# Substitutions in a nanobody against an SRPBCC domain-containing protein

The target is an SRPBCC domain-containing protein from Phyllobacteriaceae: MVDILHRVGINASPRDVYNALTTLDGLSSWWTNDTQGRPEIGGVIKFRFGDRGFFDMKVLELEPEKRVMWEVVDGPKEWIGTKVIWNLSPEGAGTTIRFKQQGWREPVDFMHHCSTKWASFLFSLKAQLENGKGTPYPNDFLISIDFD

The starting nanobody, numbered sequentially: QVQLQESGGGLVAAGGSLRLSCAASGNIDSFYLVGWYRQAPGKERELVASIMGRSYTNYADSVKGRFTISRDNAKNTVYLAMASLKPEDTAVYYCAASDKSPGMGMELGLGSIDYWGQGTQVTVSS

Predicted starting complex, target first:
Amino acid sequence: MVDILHRVGINASPRDVYNALTTLDGLSSWWTNDTQGRPEIGGVIKFRFGDRGFFDMKVLELEPEKRVMWEVVDGPKEWIGTKVIWNLSPEGAGTTIRFKQQGWREPVDFMHHCSTKWASFLFSLKAQLENGKGTPYPNDFLISIDFD
Amino acid sequence: QVQLQESGGGLVAAGGSLRLSCAASGNIDSFYLVGWYRQAPGKERELVASIMGRSYTNYADSVKGRFTISRDNAKNTVYLAMASLKPEDTAVYYCAASDKSPGMGMELGLGSIDYWGQGTQVTVSS
């Protein structure tokens, strides 16, 4: 099994980062504007990206200002059963996020695509929290070539 | 190799209804995406409706509220129920399926579809 790992620094408090990851309004500001469901432990958050895809995330852990964990319960086959883990560390007035999508069965090209998209959405989260200018779906940064 | 065969097209008056069927030679519940696309004369092929995963449906804006996609896994069949048909719905309708899991932010272009049917003509007279 292999993991997707990212590290990003955000000039915002751990509280603000945690709220952006744990509320529907917060999530919709940087990831997708079509975010619904129940963001409490045991609930399922439903992320929708129009005709490009979807994920359903069961909330497993909520440690205020420190840690958030989701399990992917529906979506791409490669995602199902993986865990999305957000570890927050205060650093001065800001926050370091150590991001992990844990438990990919094997390193495939789709995993590398998802790693780049995670990075692009981490930039969206940073822009939202620092400047109020997130780029959630449908205004996300596109990394695929155009197809006819 | 999976084969898709459409049926149920034809000529219908405006305001009428049709139901398209797509029989698959393989197990349709194994696909990430099943859907319907259409191509009108002189236009590019466009998404009409899709089902991703178990139950995430998508519709083109032009058909929302009038068309319904569904599937019957026991019959290995995908359906498109079309109501309140308009002359602008005139097109060849194609069944589509893909094993590929689109990534976050991958646009579903025609090149990402693994399997296409041969198409069925729908003509809506005014």
């Amino acid at each position: 099994m292999v993991d997707i790992l990212h590290r990003v620094g955000i000039n915002a408090s751990p509280r603000d980062v945690y709220n952006a990851l744990t509320t529907l309004d917060g999530l919709s500001s940087w990831w997708t504007n079509d975010t619904q469901g129940r963001p409490e432990i045991g609930g399922v958050i439903k992320f929708r990206f129009g005709d490009r895809g979807f994920f359903d995330m069961k909330v497993l852990e909520l440690e205020p200002e420190k840690r958030v964990m989701w399990e992917v319960v529906d979506g791409p086959k490669e995602w199902i059963g993986t865990k999305v883990i957000w570890n927050l560390s205060p650093e001065g007035a800001g926050t370091t996020i150590r991001f992990k999508q844990q438990g990919w069965r094997e390193p495939v090209d789709f995993m590398h695509h998802c790693s780049t998209k995670w990075a692009s959405f981490l930039f969206s989260l940073k822009a939202q929290l620092e400047n109020g200018k997130g780029t959630p779906y449908p205004n996300d940064f596109l990394i695929s070539i155009d197809f006819d | 190799q999976v084969q898709l065969q459409e049926s149920g097209g034809g000529l219908v008056a405006a305001g009428g209804s049709l139901r398209l069927s797509c029989a698959a030679s393989g197990n349709i519940d194994s696909f990430y995406l099943v859907g319907w696309y259409r191509q009108a004369p002189g236009k590019e092929r466009e998404l009409v409706a899709s089902i991703m995963g178990r139950s995430y449906t998508n519709y083109a804006d032009s058909v929302k509220g009038r068309f319904t996609i569904s599937r019957d896994n026991a019959k290995n069949t995908v359906y498109l129920a079309m109501a309140s048909l308009k002359p602008e719905d005139t097109a060849v309708y194609y069944c589509a399926a893909s094993d590929k899991s689109p990534g976050m932010g991958m646009e579903l272009g025609l090149g990402s579809i693994d399997y296409w049917g041969q198409g069925t003509q729908v003509t809506v007279s005014s």

Every structure and binding outcome here comes from computation, not measurement.

## S30G and N58P

Binder S30 hydrogen-bonds through its backbone to target K77, while binder N58 bonds to target G50's backbone and rests against D51. Is this mutant predicted to improve on the starting design?

Yes, and it becomes the incumbent, the design carried forward. G30 keeps the backbone bond, which needs no side chain, while P58 only grazes target G50. Binder S101 and M104 lose contacts, but S55 gains hydrogen bonds to target D56 and D74, which may outweigh the losses.

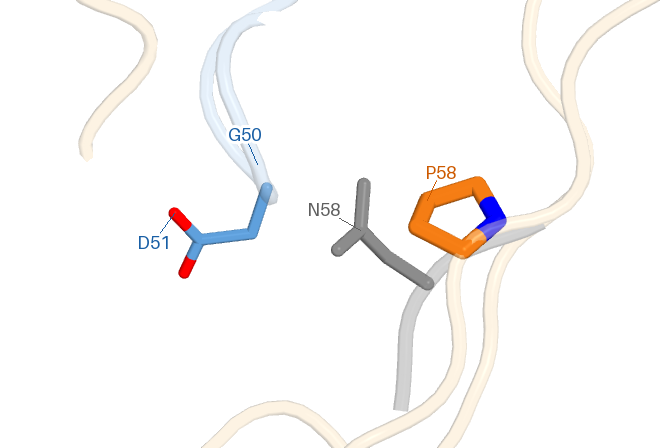
N58P beside target G50 and D51, with the old side chain gray, the new one orange and target residues blue. Each close-up shows one of several predicted models, with close polar atoms joined by dashes; only those that persist from model to model count as bonds in the text.

## M52N, R54Q, S101M and M106Y

Binder M52 lies against target D51, G53 and F54, R54 bonds to target V73 and D74, S101 meets target P76, and M106 nestles among target F49, F55, K117 and F121. Do these substitutions improve predicted binding, or are they a liability?

They are a serious liability, leaving no reliable pose. Both methionines may suit their largely nonpolar surroundings better than polar asparagine or bulky tyrosine.

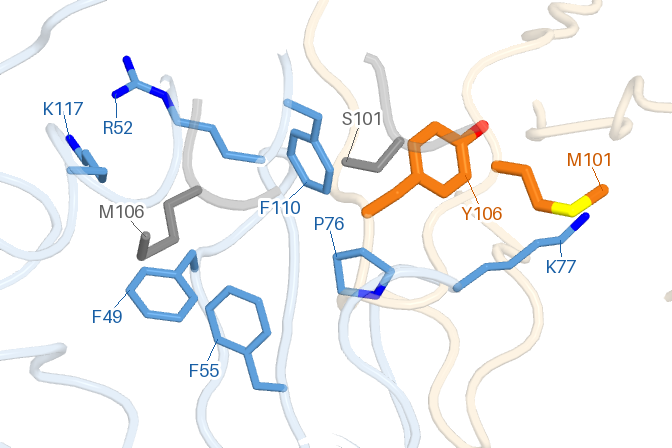
M106Y and S101M overlaid on the incumbent's pose, near target F49, F55, P76 and F110.

## Y56V and M104H

Binder Y56 covers target R48, G50, G53 and F54 and hydrogen-bonds to G50's backbone, while binder M104 brushes target F110. Is this mutant expected to bind better?

No, far worse, and it cannot be placed with confidence. Valine lacks tyrosine's reach and hydroxyl, a plausible cause, though the histidine may contribute.

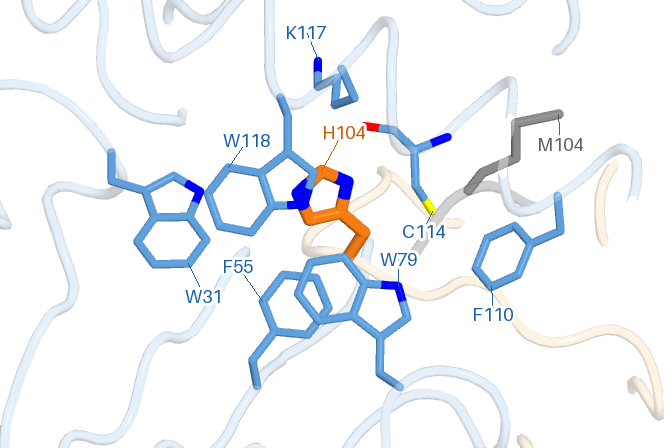
M104H overlaid on the incumbent's pose, near target W31, F55, W79 and F110.

## G53M, Y56R, G105A and L110M

Besides Y56 at the target's G50 loop, this mutant replaces binder G53, which grazes target F54 and D74, G105, which skims target R52 through F54, and L110, which has no consistent partner. Is it predicted to improve on the incumbent?

No, it is a large step backward, with no dependable pose. Methionine may crowd a glycine-sized space, and arginine may repel target R48.

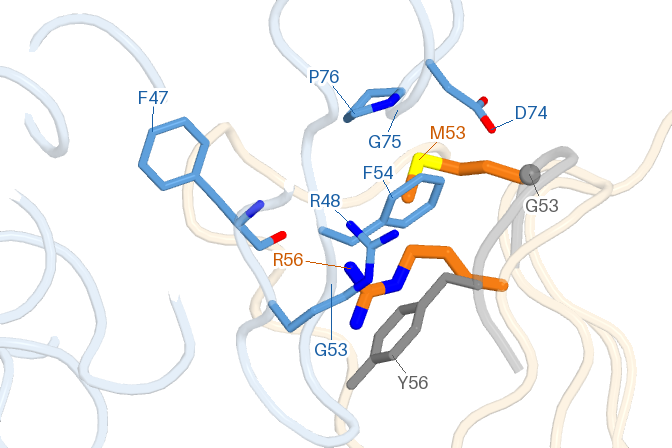
Y56R and G53M overlaid on the incumbent's pose, near target R48, F54 and D74.

## Y56S, P58Y, M104R and E107Y

Binder Y56 and P58 meet target G50, and M104 brushes target F110. Binder E107 forms a salt bridge with target K117 and bonds to the backbone of I143 and S144. Does replacing them help or hurt modelled binding?

It hurts badly, and the binder's placement becomes uncertain. Losing both the ring at 56 and the charge at 107 probably removes two anchors.

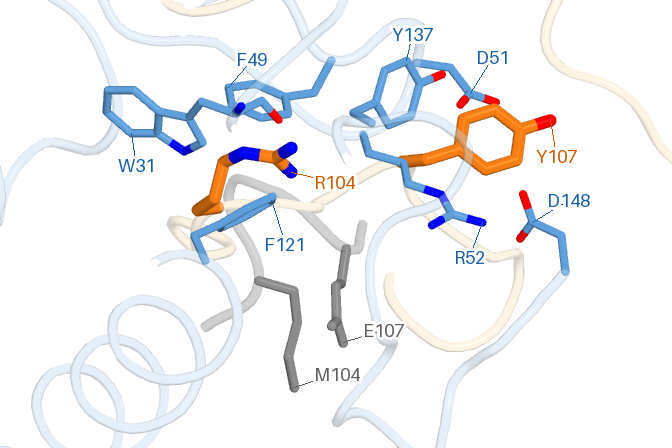
E107Y and M104R overlaid on the incumbent's pose, near target W31, F49, R52 and F121.

## G53Y and S101T

Binder G53 lightly touches target F54 and D74, and binder S101 sits against target P76. Do larger side chains raise predicted affinity?

No, it falls sharply, and no convincing pose emerges. Crowding is a possible reason, from either the tyrosine ring or threonine's added methyl group.

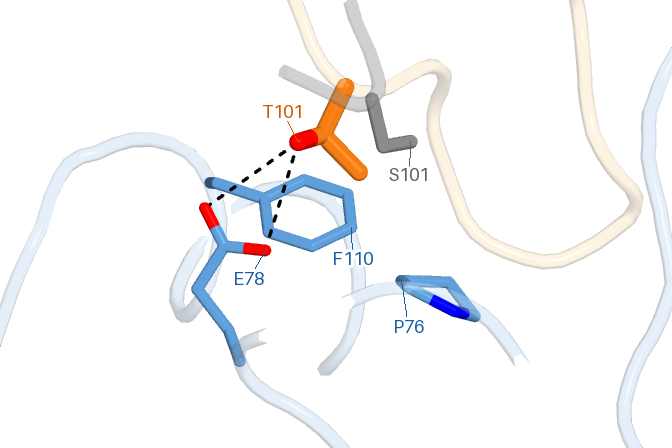
S101T beside target P76, E78 and F110.

## Y56T, G109A, L110F and S112E

Binder Y56 holds the target's G50 loop, whereas binder G109 and L110 make no lasting contact and S112 just reaches target D146. Is this mutant a predicted improvement?

No, it is a major setback with no trustworthy pose. Threonine is probably too short to replace tyrosine, and glutamate may be unwelcome near acidic target D146.

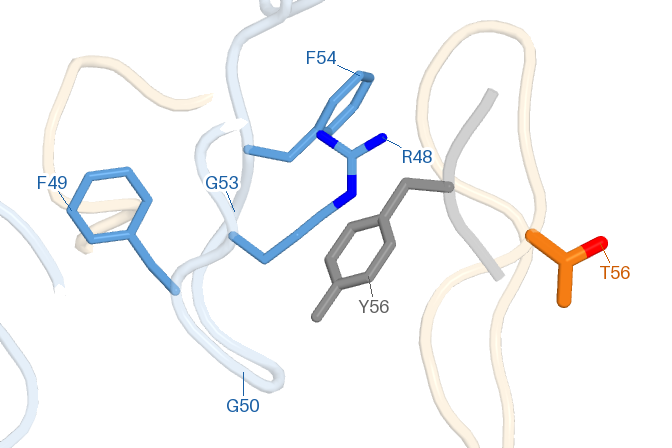
Y56T overlaid on the incumbent's pose, near target R48, G50 and F54.

## K100S, S101G, L108I and G109N

In CDR3, binder K100 grazes target E78, S101 rests on target P76, L108 leans on target R52, and G109 has no regular partner. Are these substitutions an asset or a liability for computed binding?

They are an asset, and this mutant becomes the incumbent. Binder I108 and E107 both gain backbone-to-backbone hydrogen bonds with target R52. S100 still grazes target E78, G101 brushes target F110, and N109 skims target S144, I145 and F147. The backbone pairing may explain the gain, though no single substitution can be credited.

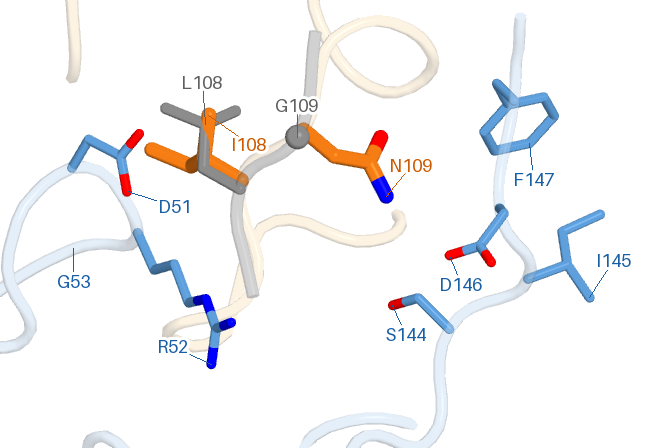
L108I and G109N beside target R52, S144, I145 and F147.

## R54G, D99R, S100N and G101Y

Binder R54 rests on target D74, and D99 forms a salt bridge with target K77. Binder S100 and G101 lightly touch target E78 and F110, respectively. Is this mutant expected to bind better?

No, it is predicted to bind worse. Y101 reaches target R52, P76 and F110, but G54 has only a backbone bond to target D74, and R99 only one to target K77. Binder E107 also loses its backbone pairing. Reversing the charge beside a lysine may cost more than the new ring returns.

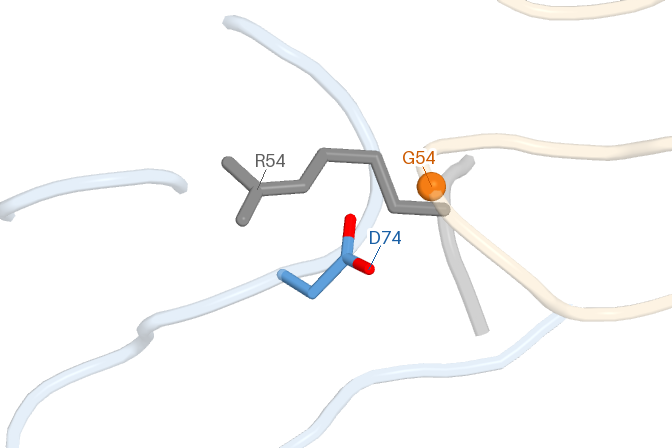
R54G beside target D74.

## S55G and E107D

Binder S55 hydrogen-bonds to target D56 and D74, while binder E107 engages target R52, K117 and L142 through S144. Is shortening both predicted to improve on the incumbent?

No, it is a large step backward. D107 forms salt bridges with target R52 and K117, yet G55 loses steady contact, and binder R54 and I108 lose backbone bonds. The lost hydrogen bonds seem to matter more than the added salt bridge.

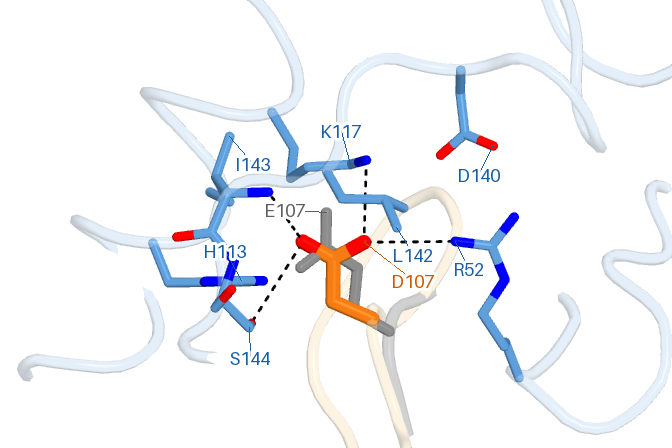
E107D among target R52, H113, K117 and S144.

## Y32F and Y56R

Binder Y32 lies on target F54, G75 and P76 and bonds to F54's backbone, much as binder Y56 bonds to target G50. Does replacing these tyrosines help or harm predicted binding?

It harms it greatly, leaving the pose unresolved. Phenylalanine lacks the hydroxyl and arginine brings positive charge toward target R48, so either could be responsible.

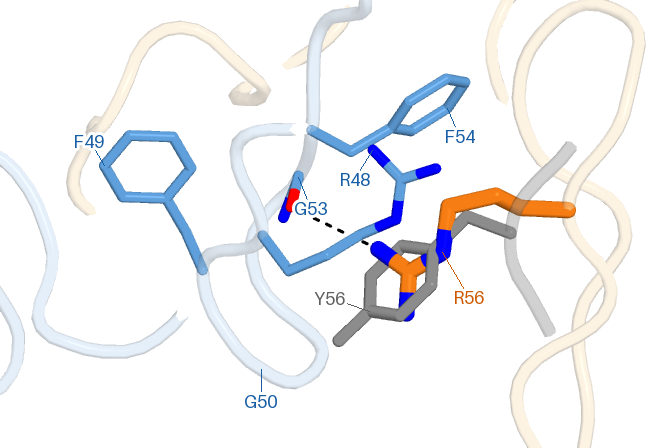
Y56R beside target R48, G50 and F54.

## R54P and N109P

Binder R54 bonds through its backbone to target D74, and binder N109 skims target S144, I145 and F147. Do two prolines strengthen modelled binding?

No, they weaken it greatly. P54 touches target D74 and P109 touches target S144, but binder positions 54 and 55 both lose their backbone bonds to D74. Proline has no amide hydrogen to donate, which likely contributes.

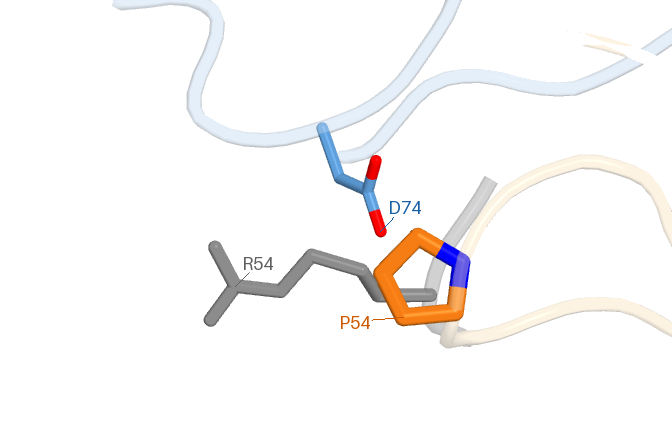
R54P beside target D74.

## Y56F and D99I

Binder Y56 hydrogen-bonds to target G50's backbone, and binder D99 pairs with target K77. Are nonpolar replacements predicted to be an improvement?

No, they fare far worse, with no credible pose. Keeping a ring at 56 is not enough here, suggesting that the hydroxyl, the salt bridge or both are important.

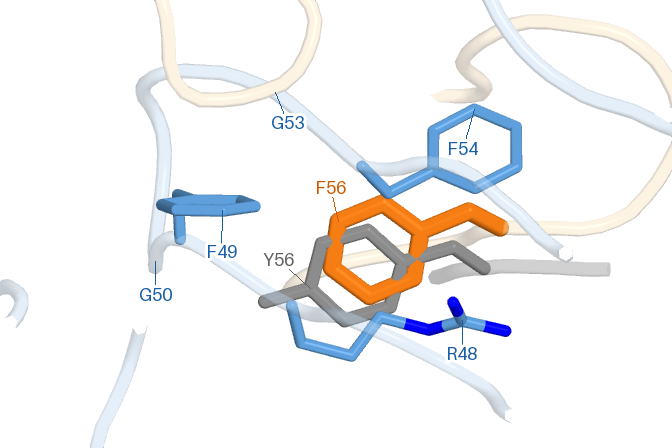
Y56F beside target R48, G50 and F54.

## G103D and N109M

Binder G103 grazes target H113, and binder N109 lightly meets target S144, I145 and F147. Does this pair improve expected binding, or is it a liability?

It is a liability. D103 gains a hydrogen bond to target H113 and M109 rests on target S144, but binder M104 trades target F110 for F55, and binder E107 loses its backbone bond to target R52. A shift in CDR3 may outweigh the local gains.

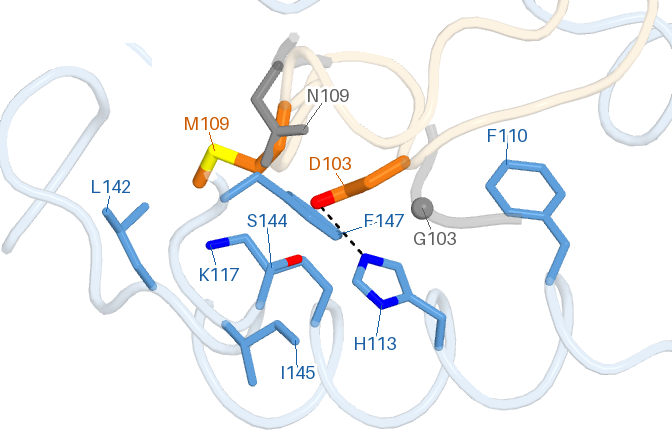
G103D and N109M beside target F110, H113 and S144.

## Y56W, G103T, G105M and E107L

Binder Y56 holds the target's G50 loop, G103 and G105 skim the target helix around H113, and E107 bonds to target R52, K117, I143 and S144. Is this mutant predicted to bind better?

No, far worse, and its placement is unreliable. Leucine cannot make glutamate's side-chain bonds, and the three bulkier residues may not fit.

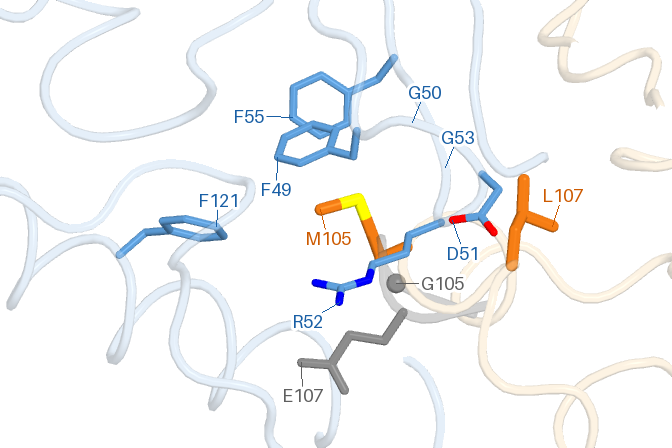
E107L and G105M overlaid on the incumbent's pose, near target F49, R52, F55 and F121.

## What the predictions favor

The best design carries S30G, N58P, K100S, S101G, L108I and G109N: QVQLQESGGGLVAAGGSLRLSCAASGNIDGFYLVGWYRQAPGKERELVASIMGRSYTPYADSVKGRFTISRDNAKNTVYLAMASLKPEDTAVYYCAASDSGPGMGMEINLGSIDYWGQGTQVTVSS

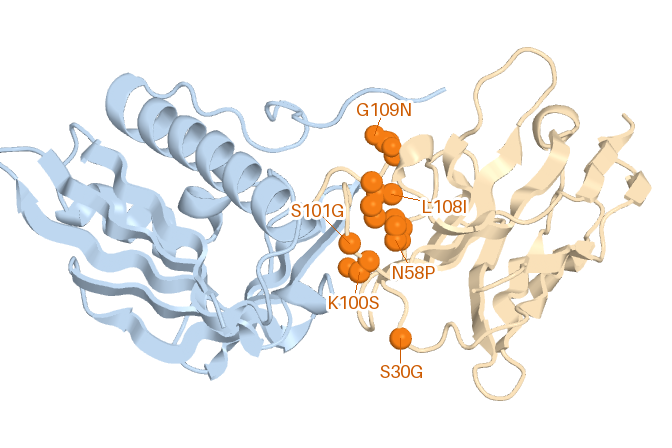
The final complex, with the target pale blue, the binder pale orange and side chains differing from the start as orange spheres.

This design is predicted to bind far better than the starting nanobody, with moderate confidence in its interface. Every mutant combines substitutions, so preferences at single positions are inferences.

The predictions favor binder tyrosines at 32 and 56, whose rings meet target F54 while their hydroxyls can bond to target backbone. They favor a backbone donor at 54 and serine at 55 facing target D74, and flexible methionines at 52, 104 and 106 against the target's phenylalanines. Aspartate at 99 and glutamate at 107 suit target K77 and K117, with the backbone of 107 and 108 paired to target R52.

They disfavor combinations that replace Y56, put proline at 54, add bulk at binder G53, or trade existing hydrogen bonds and salt bridges for larger side chains.